Target: bleomycin resistance protein from Actinomycetota

Target sequence: MTEFGGPAIPVLRMFERDQALAFYTGYLGFTVEWEHRFEPELPAYVEVRRGDVVLHLSEHFGDGSPNSVAWIPIRDVAAFHAELAAHRHPRSRPGLDPDGPGGPTVTVTDPSGNQLRFAQAM

Starting binder sequence: NKELDRMIKLLEKLVKKMQKVEKEAGGSAKKIKKLLKKNLKVLREYDDLERLYVQKFRKLPPTKSTRKVESLISQFEDPYSAMIAIIMAN

Co-folded model of the target and the binder:
Amino acid sequence: MTEFGGPAIPVLRMFERDQALAFYTGYLGFTVEWEHRFEPELPAYVEVRRGDVVLHLSEHFGDGSPNSVAWIPIRDVAAFHAELAAHRHPRSRPGLDPDGPGGPTVTVTDPSGNQLRFAQAM
Amino acid sequence: NKELDRMIKLLEKLVKKMQKVEKEAGGSAKKIKKLLKKNLKVLREYDDLERLYVQKFRKLPPTKSTRKVESLISQFEDPYSAMIAIIMAN
């Protein structure tokens, strides 16, 4: 009970909620878990999940650092690369880098400039 | 750089507006929500400038002008974050 309850959740800056959520859910295969706003017109804060990976996306000024980088271990990087390629996204065509510093990786840049480095987990 | 000089002038105006919002709110969660809703144009204008700056300039080697922009960004975000922290506590 006193131990940490799970992995850290990165908080990433998103400049436009609808564009970011279309990218994360429609292209990267995440699901929105919940969304919060203090008022309908004020900035959104969203939790997205895929498998065991949880991220927070924030329109709040000062949350996250624009151009942040997150290292995201996944079980099958080659399969994920193929999944992304099958989407034929007009602006995101990441390659599979077999020689990344932690092993094979696929680096995706989201609409807000964050880099997601999906890496082959052990 | 003329584009950075323009950004600095615009950011200085936005910082003054956000500082005024924080002062008017006086630490009241209800007033903060109302005043932020009343100032959505300020929020949108800042968002556009931050996005442009991040896309075009933040990855370049720092200059006197980019350091000034970074300082103004902090001066806008600090009062905003302080107000959000008050809302979250209530």

Every structure here is modelled, and every effect on binding is a prediction rather than a measurement.

## Design 1: Y80F

The starting binder is the first reference. Its Y80, in helix 3, rests against target H60 and F61 and hydrogen bonds to H60. What happens when Y80F removes the hydroxyl?

Result: Computed binding goes down sharply. F80 touches both target residues but cannot form the hydrogen bond, which seems important in this version of the binder.

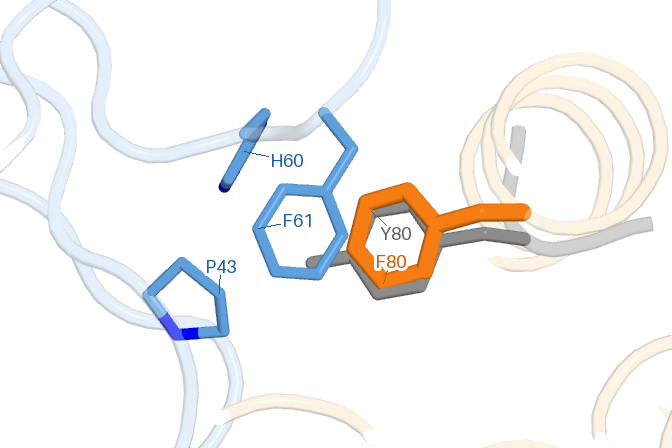
Y80F near target P43, H60 and F61, with the old side chain gray, the new one orange and target residues blue. Only one of the repeated predictions is pictured each time, with dashes for its possible hydrogen bonds; the text counts only contacts that most of the models share.

## Design 2: K33H

Binder K33, in helix 2, lies against target E39. How does histidine compare?

Result: Predicted binding is reduced. H33 touches target F38 and hydrogen bonds to E39, but binder K37 loses contact with target L42, and binder R51 its salt bridge to target E16. Mostly uncharged histidine may suit this acidic loop less well than lysine.

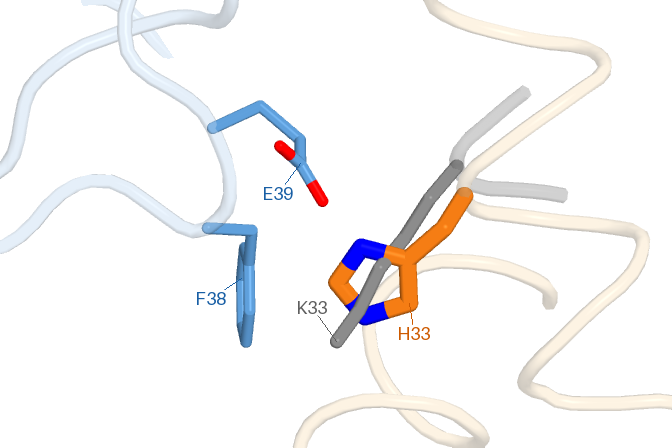
K33H beside target F38 and E39.

## Design 3: L36G/E77L/M88V

Binder L36 in helix 2 touches target L42. In helix 3, E77 meets target F61 and G62, and M88 meets target F38. What follows from changing all three?

Result: The modelled interface deteriorates severely, and the binder cannot be placed reliably. Shortening two hydrophobic side chains may contribute, but no change is tested alone.

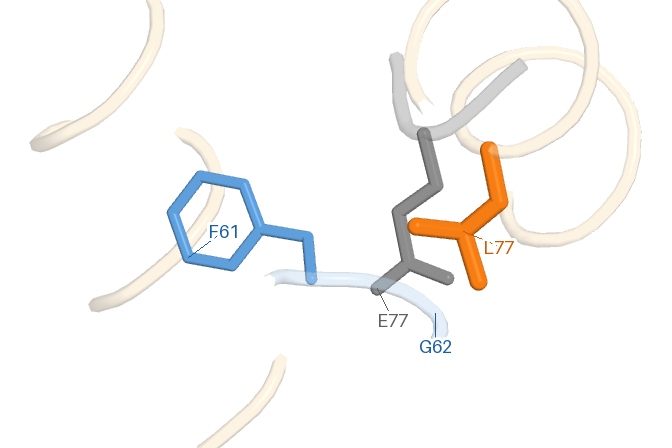
E77L beside target F61 and G62.

## Design 4: L40R

Binder L40, in helix 2, contacts target E41. What does a positive charge do next to this glutamate?

Result: The design underperforms in silico. R40 touches target E41 without forming a salt bridge, while binder K37 loses its salt bridge to target E39 and its contacts with E39 and L42. Arginine may crowd or repel that nearby lysine.

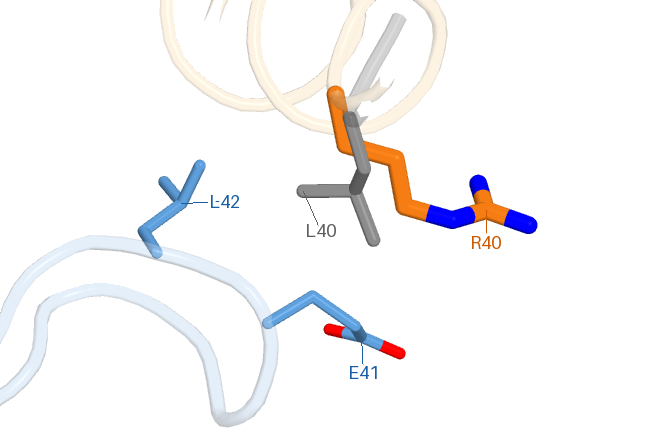
L40R with target E41 and L42.

## Design 5: K37Y/E77N/Y80A

Binder K37, in helix 2, forms a salt bridge with target E39 and touches L42. Binder E77 and Y80 together cover target H60, F61 and G62. How do tyrosine, asparagine and alanine fare in their places?

Result: The combination is predicted to be strongly deleterious, with no dependable bound arrangement. Removing both a salt bridge and the Y80 ring is a plausible cause, though the individual effects are unresolved.

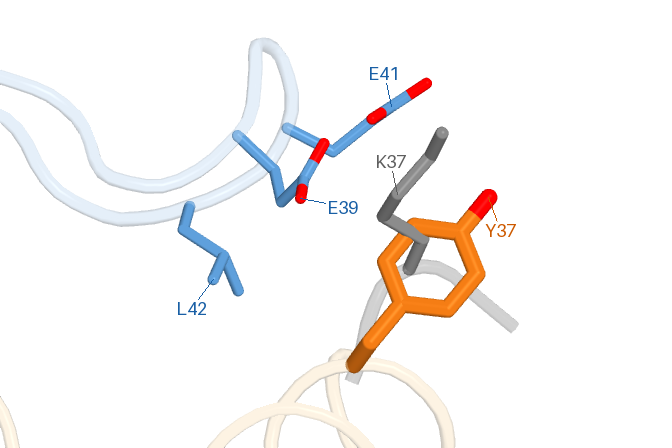
K37Y near target E39, E41 and L42.

## Design 6: I87P

Binder I87, late in helix 3, sits against target F38. What is the effect of proline here?

Result: Predicted binding is greatly reduced. P87 makes no consistent target contact. Binder K37 gains a salt bridge to target E41, while binder R51 loses its own to target E16. Proline, lacking a backbone NH, probably distorts the helix end.

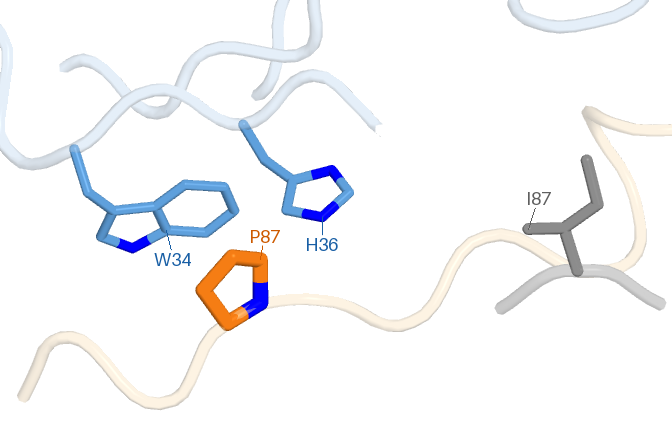
I87P with target W34 and H36, the old binder overlaid on the new pose.

## Design 7: L43I/Y46I/Y80K

Binder L43 and Y46, in helix 2, join Y80 around target F61, and Y80 also hydrogen bonds to target H60. What if they become two isoleucines and a lysine?

Result: Computed binding goes down steeply, leaving the binder's position uncertain. The changes may jointly dismantle the hydrophobic pocket for target F61 by removing two rings and adding a charge.

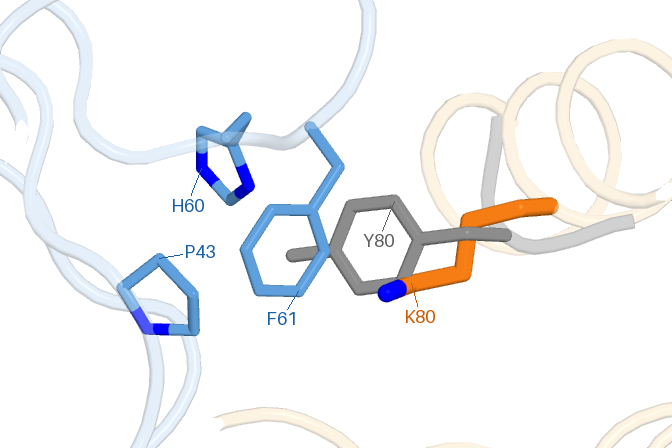
Y80K near target P43, H60 and F61, the variant overlaid on the earlier design's pose.

## Design 8: L43V/R51Q/K59Y

Binder L43 touches target F61, and binder loop residue K59 touches target N67. In helix 2, R51 contacts target F15 and forms a salt bridge with E16. How does the interface respond to replacing them?

Result: The design underperforms badly in silico and yields no trustworthy complex. The contacts do not reveal which change is responsible.

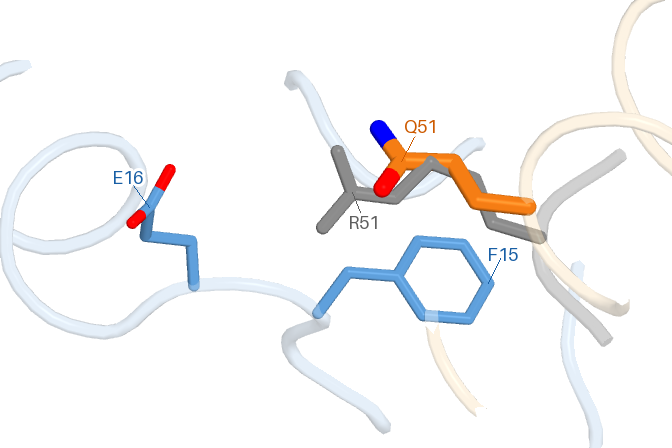
R51Q beside target F15 and E16.

## Design 9: K33G

What happens when K33G removes the binder side chain that lies against target E39?

Result: The change is predicted to be deleterious. G33 only grazes target L42, although binder V54 gains contact with target F15. Like histidine, glycine gives up a positive charge near target E39, and it may also loosen the helix.

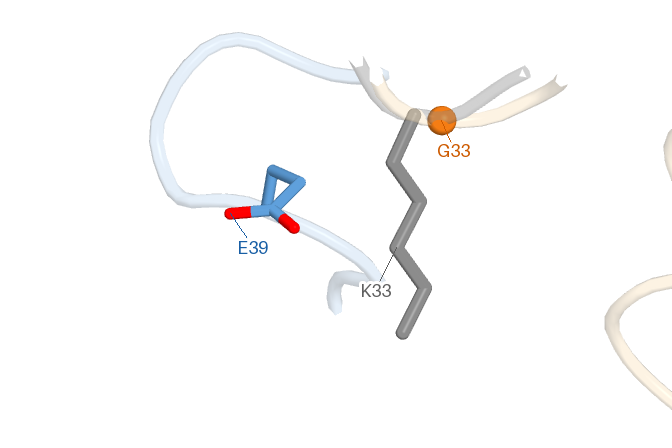
K33G next to target E39.

## Design 10: Y80R

Binder Y80 offers target H60 and F61 a ring, plus a hydrogen bond to H60. How does arginine, also a hydrogen bond donor, compare?

Result: The modelled interface deteriorates drastically, with no reliable placement of the binder. A flexible, charged side chain is probably a poor substitute for a ring against these aromatic residues.

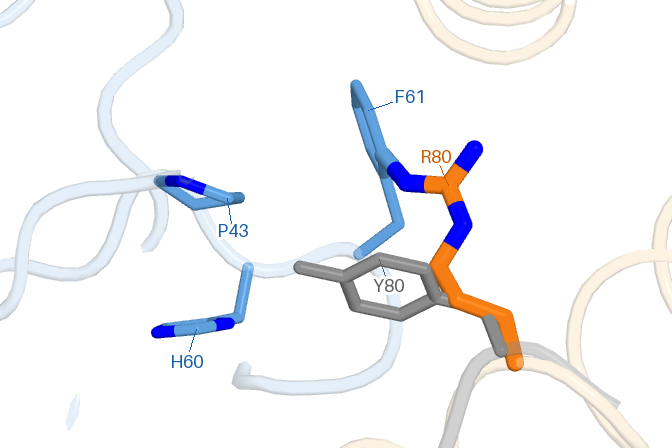
Y80R with target P43, H60 and F61.

## Design 11: K33R/D47E/E50Q

Binder K33 touches target E39. Further along helix 2, D47 and E50 both form salt bridges with target R13, and touch target F61 and F15 respectively. What do three conservative changes do?

Result: Predicted binding is essentially unchanged. R33 forms a salt bridge with target E39 and hydrogen bonds to the F38 backbone. E47 keeps the salt bridge to target R13, while Q50 hydrogen bonds to it instead. Each change may be tolerated, or gains and losses may cancel.

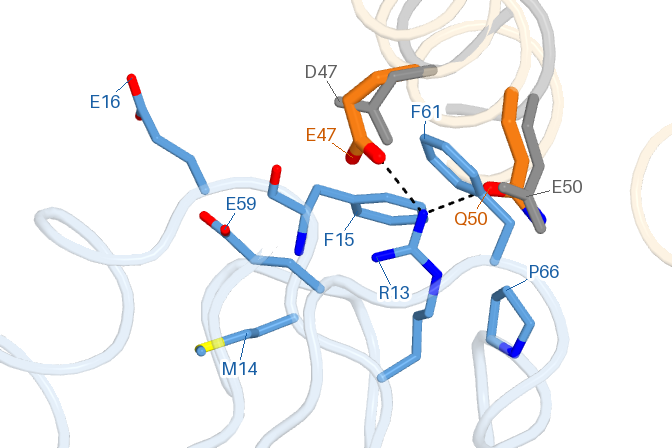
D47E/E50Q among target residues including R13, F15, E16 and F61.

## Design 12: E77N

Binder E77 lies against target F61 and G62 without a salt bridge. What does the shorter, neutral asparagine do on its own?

Result: Computed binding goes up, and this design becomes the reference. N77 keeps both contacts. Binder V54 gains contact with target F15, and binder R51 loses its salt bridge to target E16. A neutral amide is probably easier than a charge to bury beside target F61.

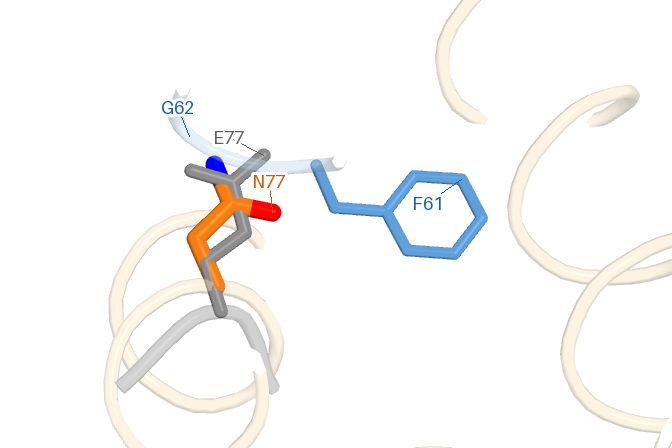
E77N beside target F61 and G62.

## Design 13: D47P

Binder D47 pairs with the charge of target R13 and touches F61. How does proline fare at this point in helix 2?

Result: D47P is predicted to be highly deleterious, and no credible complex emerges. Proline cannot make the salt bridge and probably disrupts a helix that carries much of the interface.

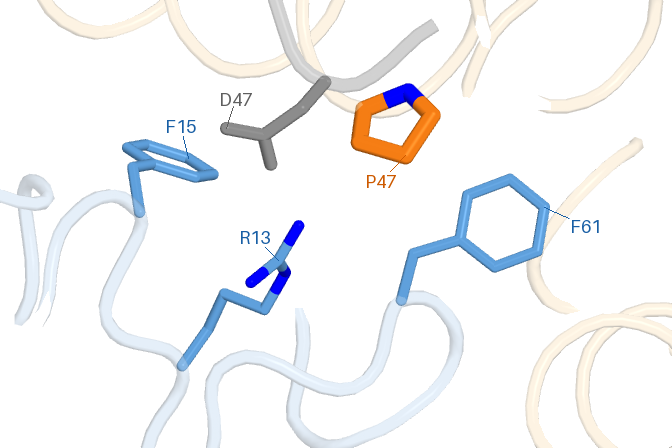
D47P near target R13, F15 and F61.

## Design 14: D47N

What if binder D47, with its salt bridge to target R13 and contact with F61, becomes an amide of similar size?

Result: The design outperforms the reference in silico and replaces it, carrying D47N/E77N forward. N47 still touches target F61 and hydrogen bonds to both R13 and the F15 backbone. Unlike aspartate, asparagine can donate as well as accept hydrogen bonds, which may outweigh the lost salt bridge.

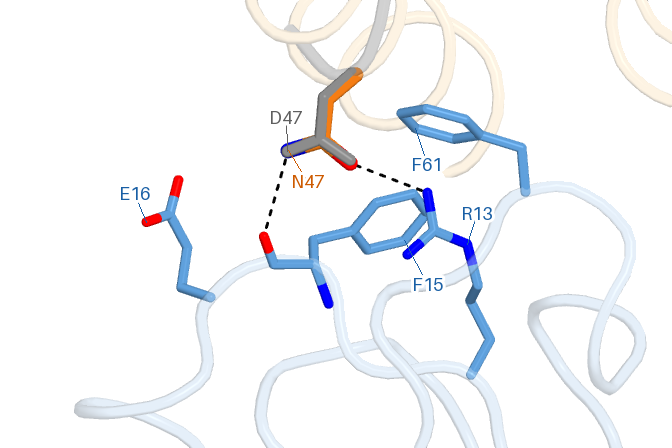
D47N with target R13, F15, E16 and F61.

## Design 15: V54M

Binder V54, in helix 2, contacts target F15 and P66. Does the longer methionine make a difference?

Result: The change is predicted to be roughly neutral and is not kept. M54 touches the same two residues, so its extra length seems to add little.

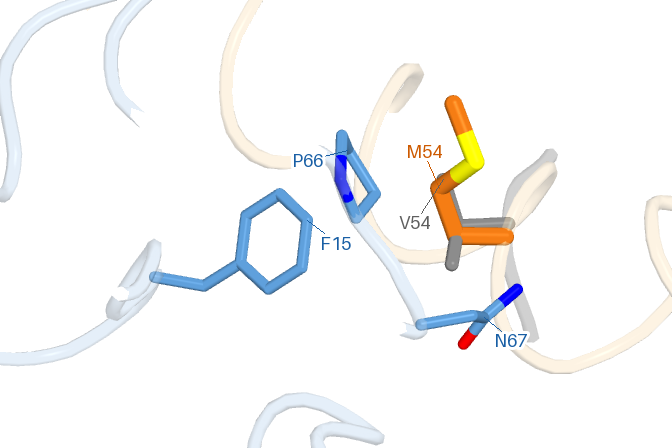
V54M near target F15, P66 and N67.

## Design 16: Q55R/Y80F/I87M

Binder Q55, in helix 2, brushes target P111. Binder Y80 engages target H60 and F61, and binder I87 meets target F38. How do these three changes behave together?

Result: Computed binding stays about level, and the reference stands. R55 has no stable target contact, M87 still meets target F38, and F80 keeps its packing without the hydrogen bond. Binder I84 gains contact with target H60. Given design 1, the hydroxyl's value appears to depend on context: the accompanying changes or D47N/E77N may cushion its loss.

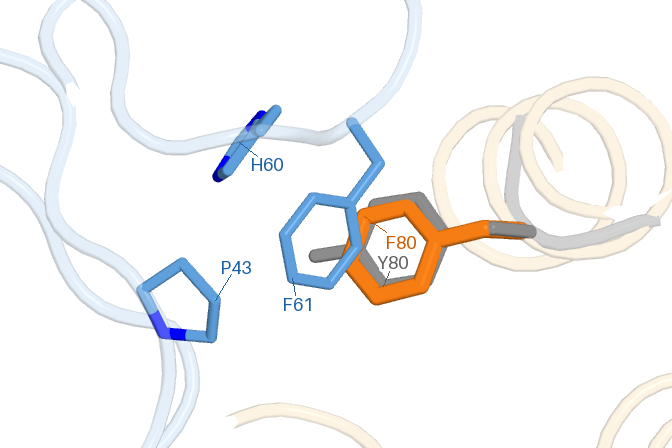
Y80F beside target P43, H60 and F61.

## Design 17: L43G/V54Y/R58A

Binder L43 touches target F61, and binder V54 touches target F15 and P66. In the binder's loop, R58 skims target S65, P66 and N67. What comes of enlarging one side chain and trimming two?

Result: The modelled interface improves, making this the reference. Y54 lies against target P66 and N67, with a backbone hydrogen bond to N67, and binder R51 gains a hydrogen bond to the target P111 backbone. G43 and A58 only graze target F61 and N67 respectively. The tyrosine may contribute, but the gain can be assigned only to the set.

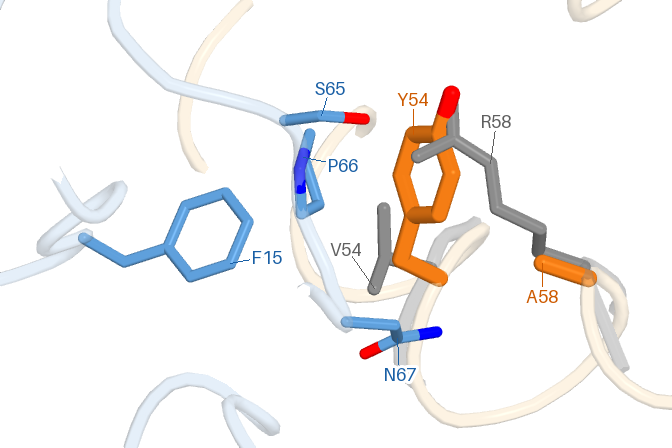
V54Y/R58A with target F15, S65, P66 and N67.

## Design 18: Y80I

Binder Y80 still contacts target H60 and F61 and hydrogen bonds to H60. How does a branched aliphatic side chain compare?

Result: Predicted binding is reduced. I80 touches target F61 but not H60, and binder S81 loses a hydrogen bond to the target F61 backbone. Isoleucine probably lacks the reach and flat face needed to span both residues.

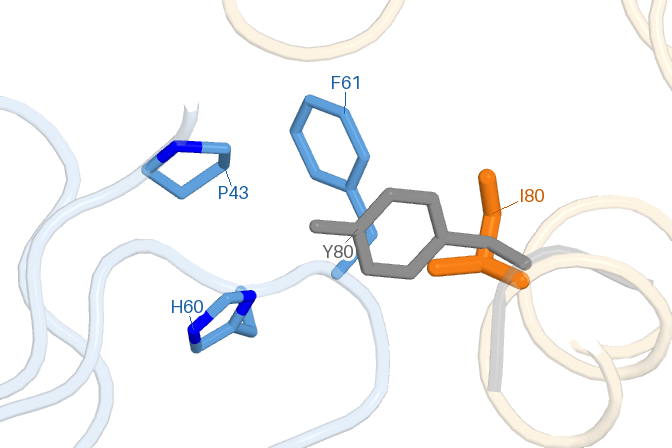
Y80I near target P43, H60 and F61.

## Design 19: K37R/Y80R/I87V

Binder K37 pairs with target E39 and touches L42, binder Y80 spans target H60 and F61, and binder I87 meets target F38. What do two arginines and a valine do here?

Result: Computed binding goes down heavily, and the bound arrangement is uncertain. Y80R is the likeliest cause, given design 10, although the other changes may add to the loss.

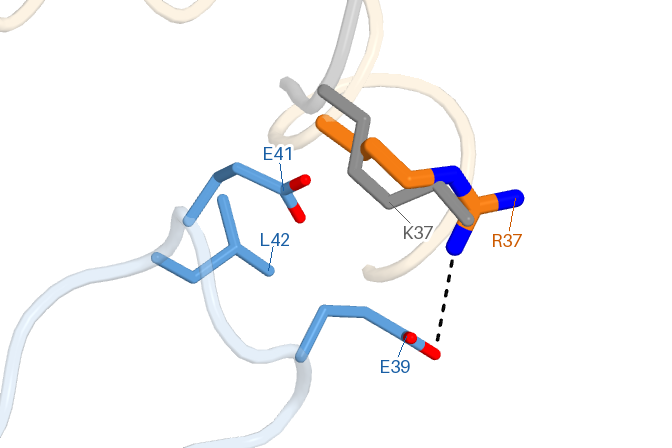
K37R beside target E39, E41 and L42.

## What the predictions favor

The best overall is design 17, which carries L43G/D47N/V54Y/R58A/E77N and far outperforms the starting binder in silico.

Final binder sequence: NKELDRMIKLLEKLVKKMQKVEKEAGGSAKKIKKLLKKNLKVGREYNDLERLYYQKFAKLPPTKSTRKVESLISQFNDPYSAMIAIIMAN

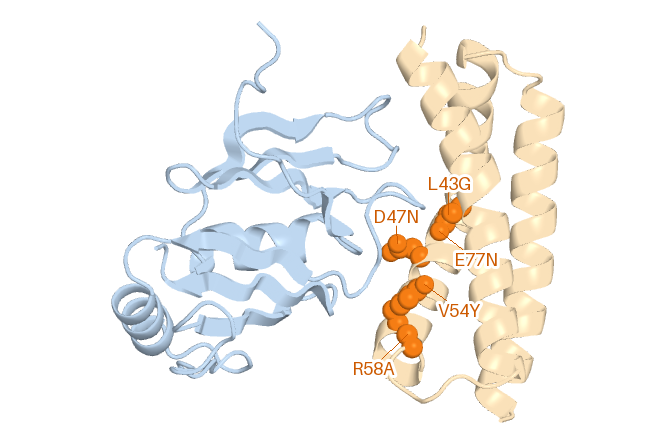
The final complex, with the target pale blue, the binder pale orange and side chains that differ from the start as orange spheres.

The predictions favor surrounding target F61 with aromatic and neutral polar side chains: binder Y46, F76 and Y80, with asparagine at 47 and 77. Each asparagine improves predicted binding as a single change from an acidic residue. At binder position 80, tyrosine is the safest choice, spanning target H60 and F61 and hydrogen bonding to H60. Phenylalanine is tolerated there in only one of two settings.

Near target R13 and F15, the favored design offers hydrogen bonds from N47 and a salt bridge from E50. Its Y54 reaches target P66 and N67, though this change is supported only together with L43G/R58A. At the target's acidic loop, the models favor positive side chains at binder 33 and 37, and leucine over arginine at 40. Hydrophobic binder I84, I87 and M88 cover target F38.

The predictions argue against proline at binder helix positions 47 and 87, histidine or glycine at 33, and charged or nonaromatic side chains at 80.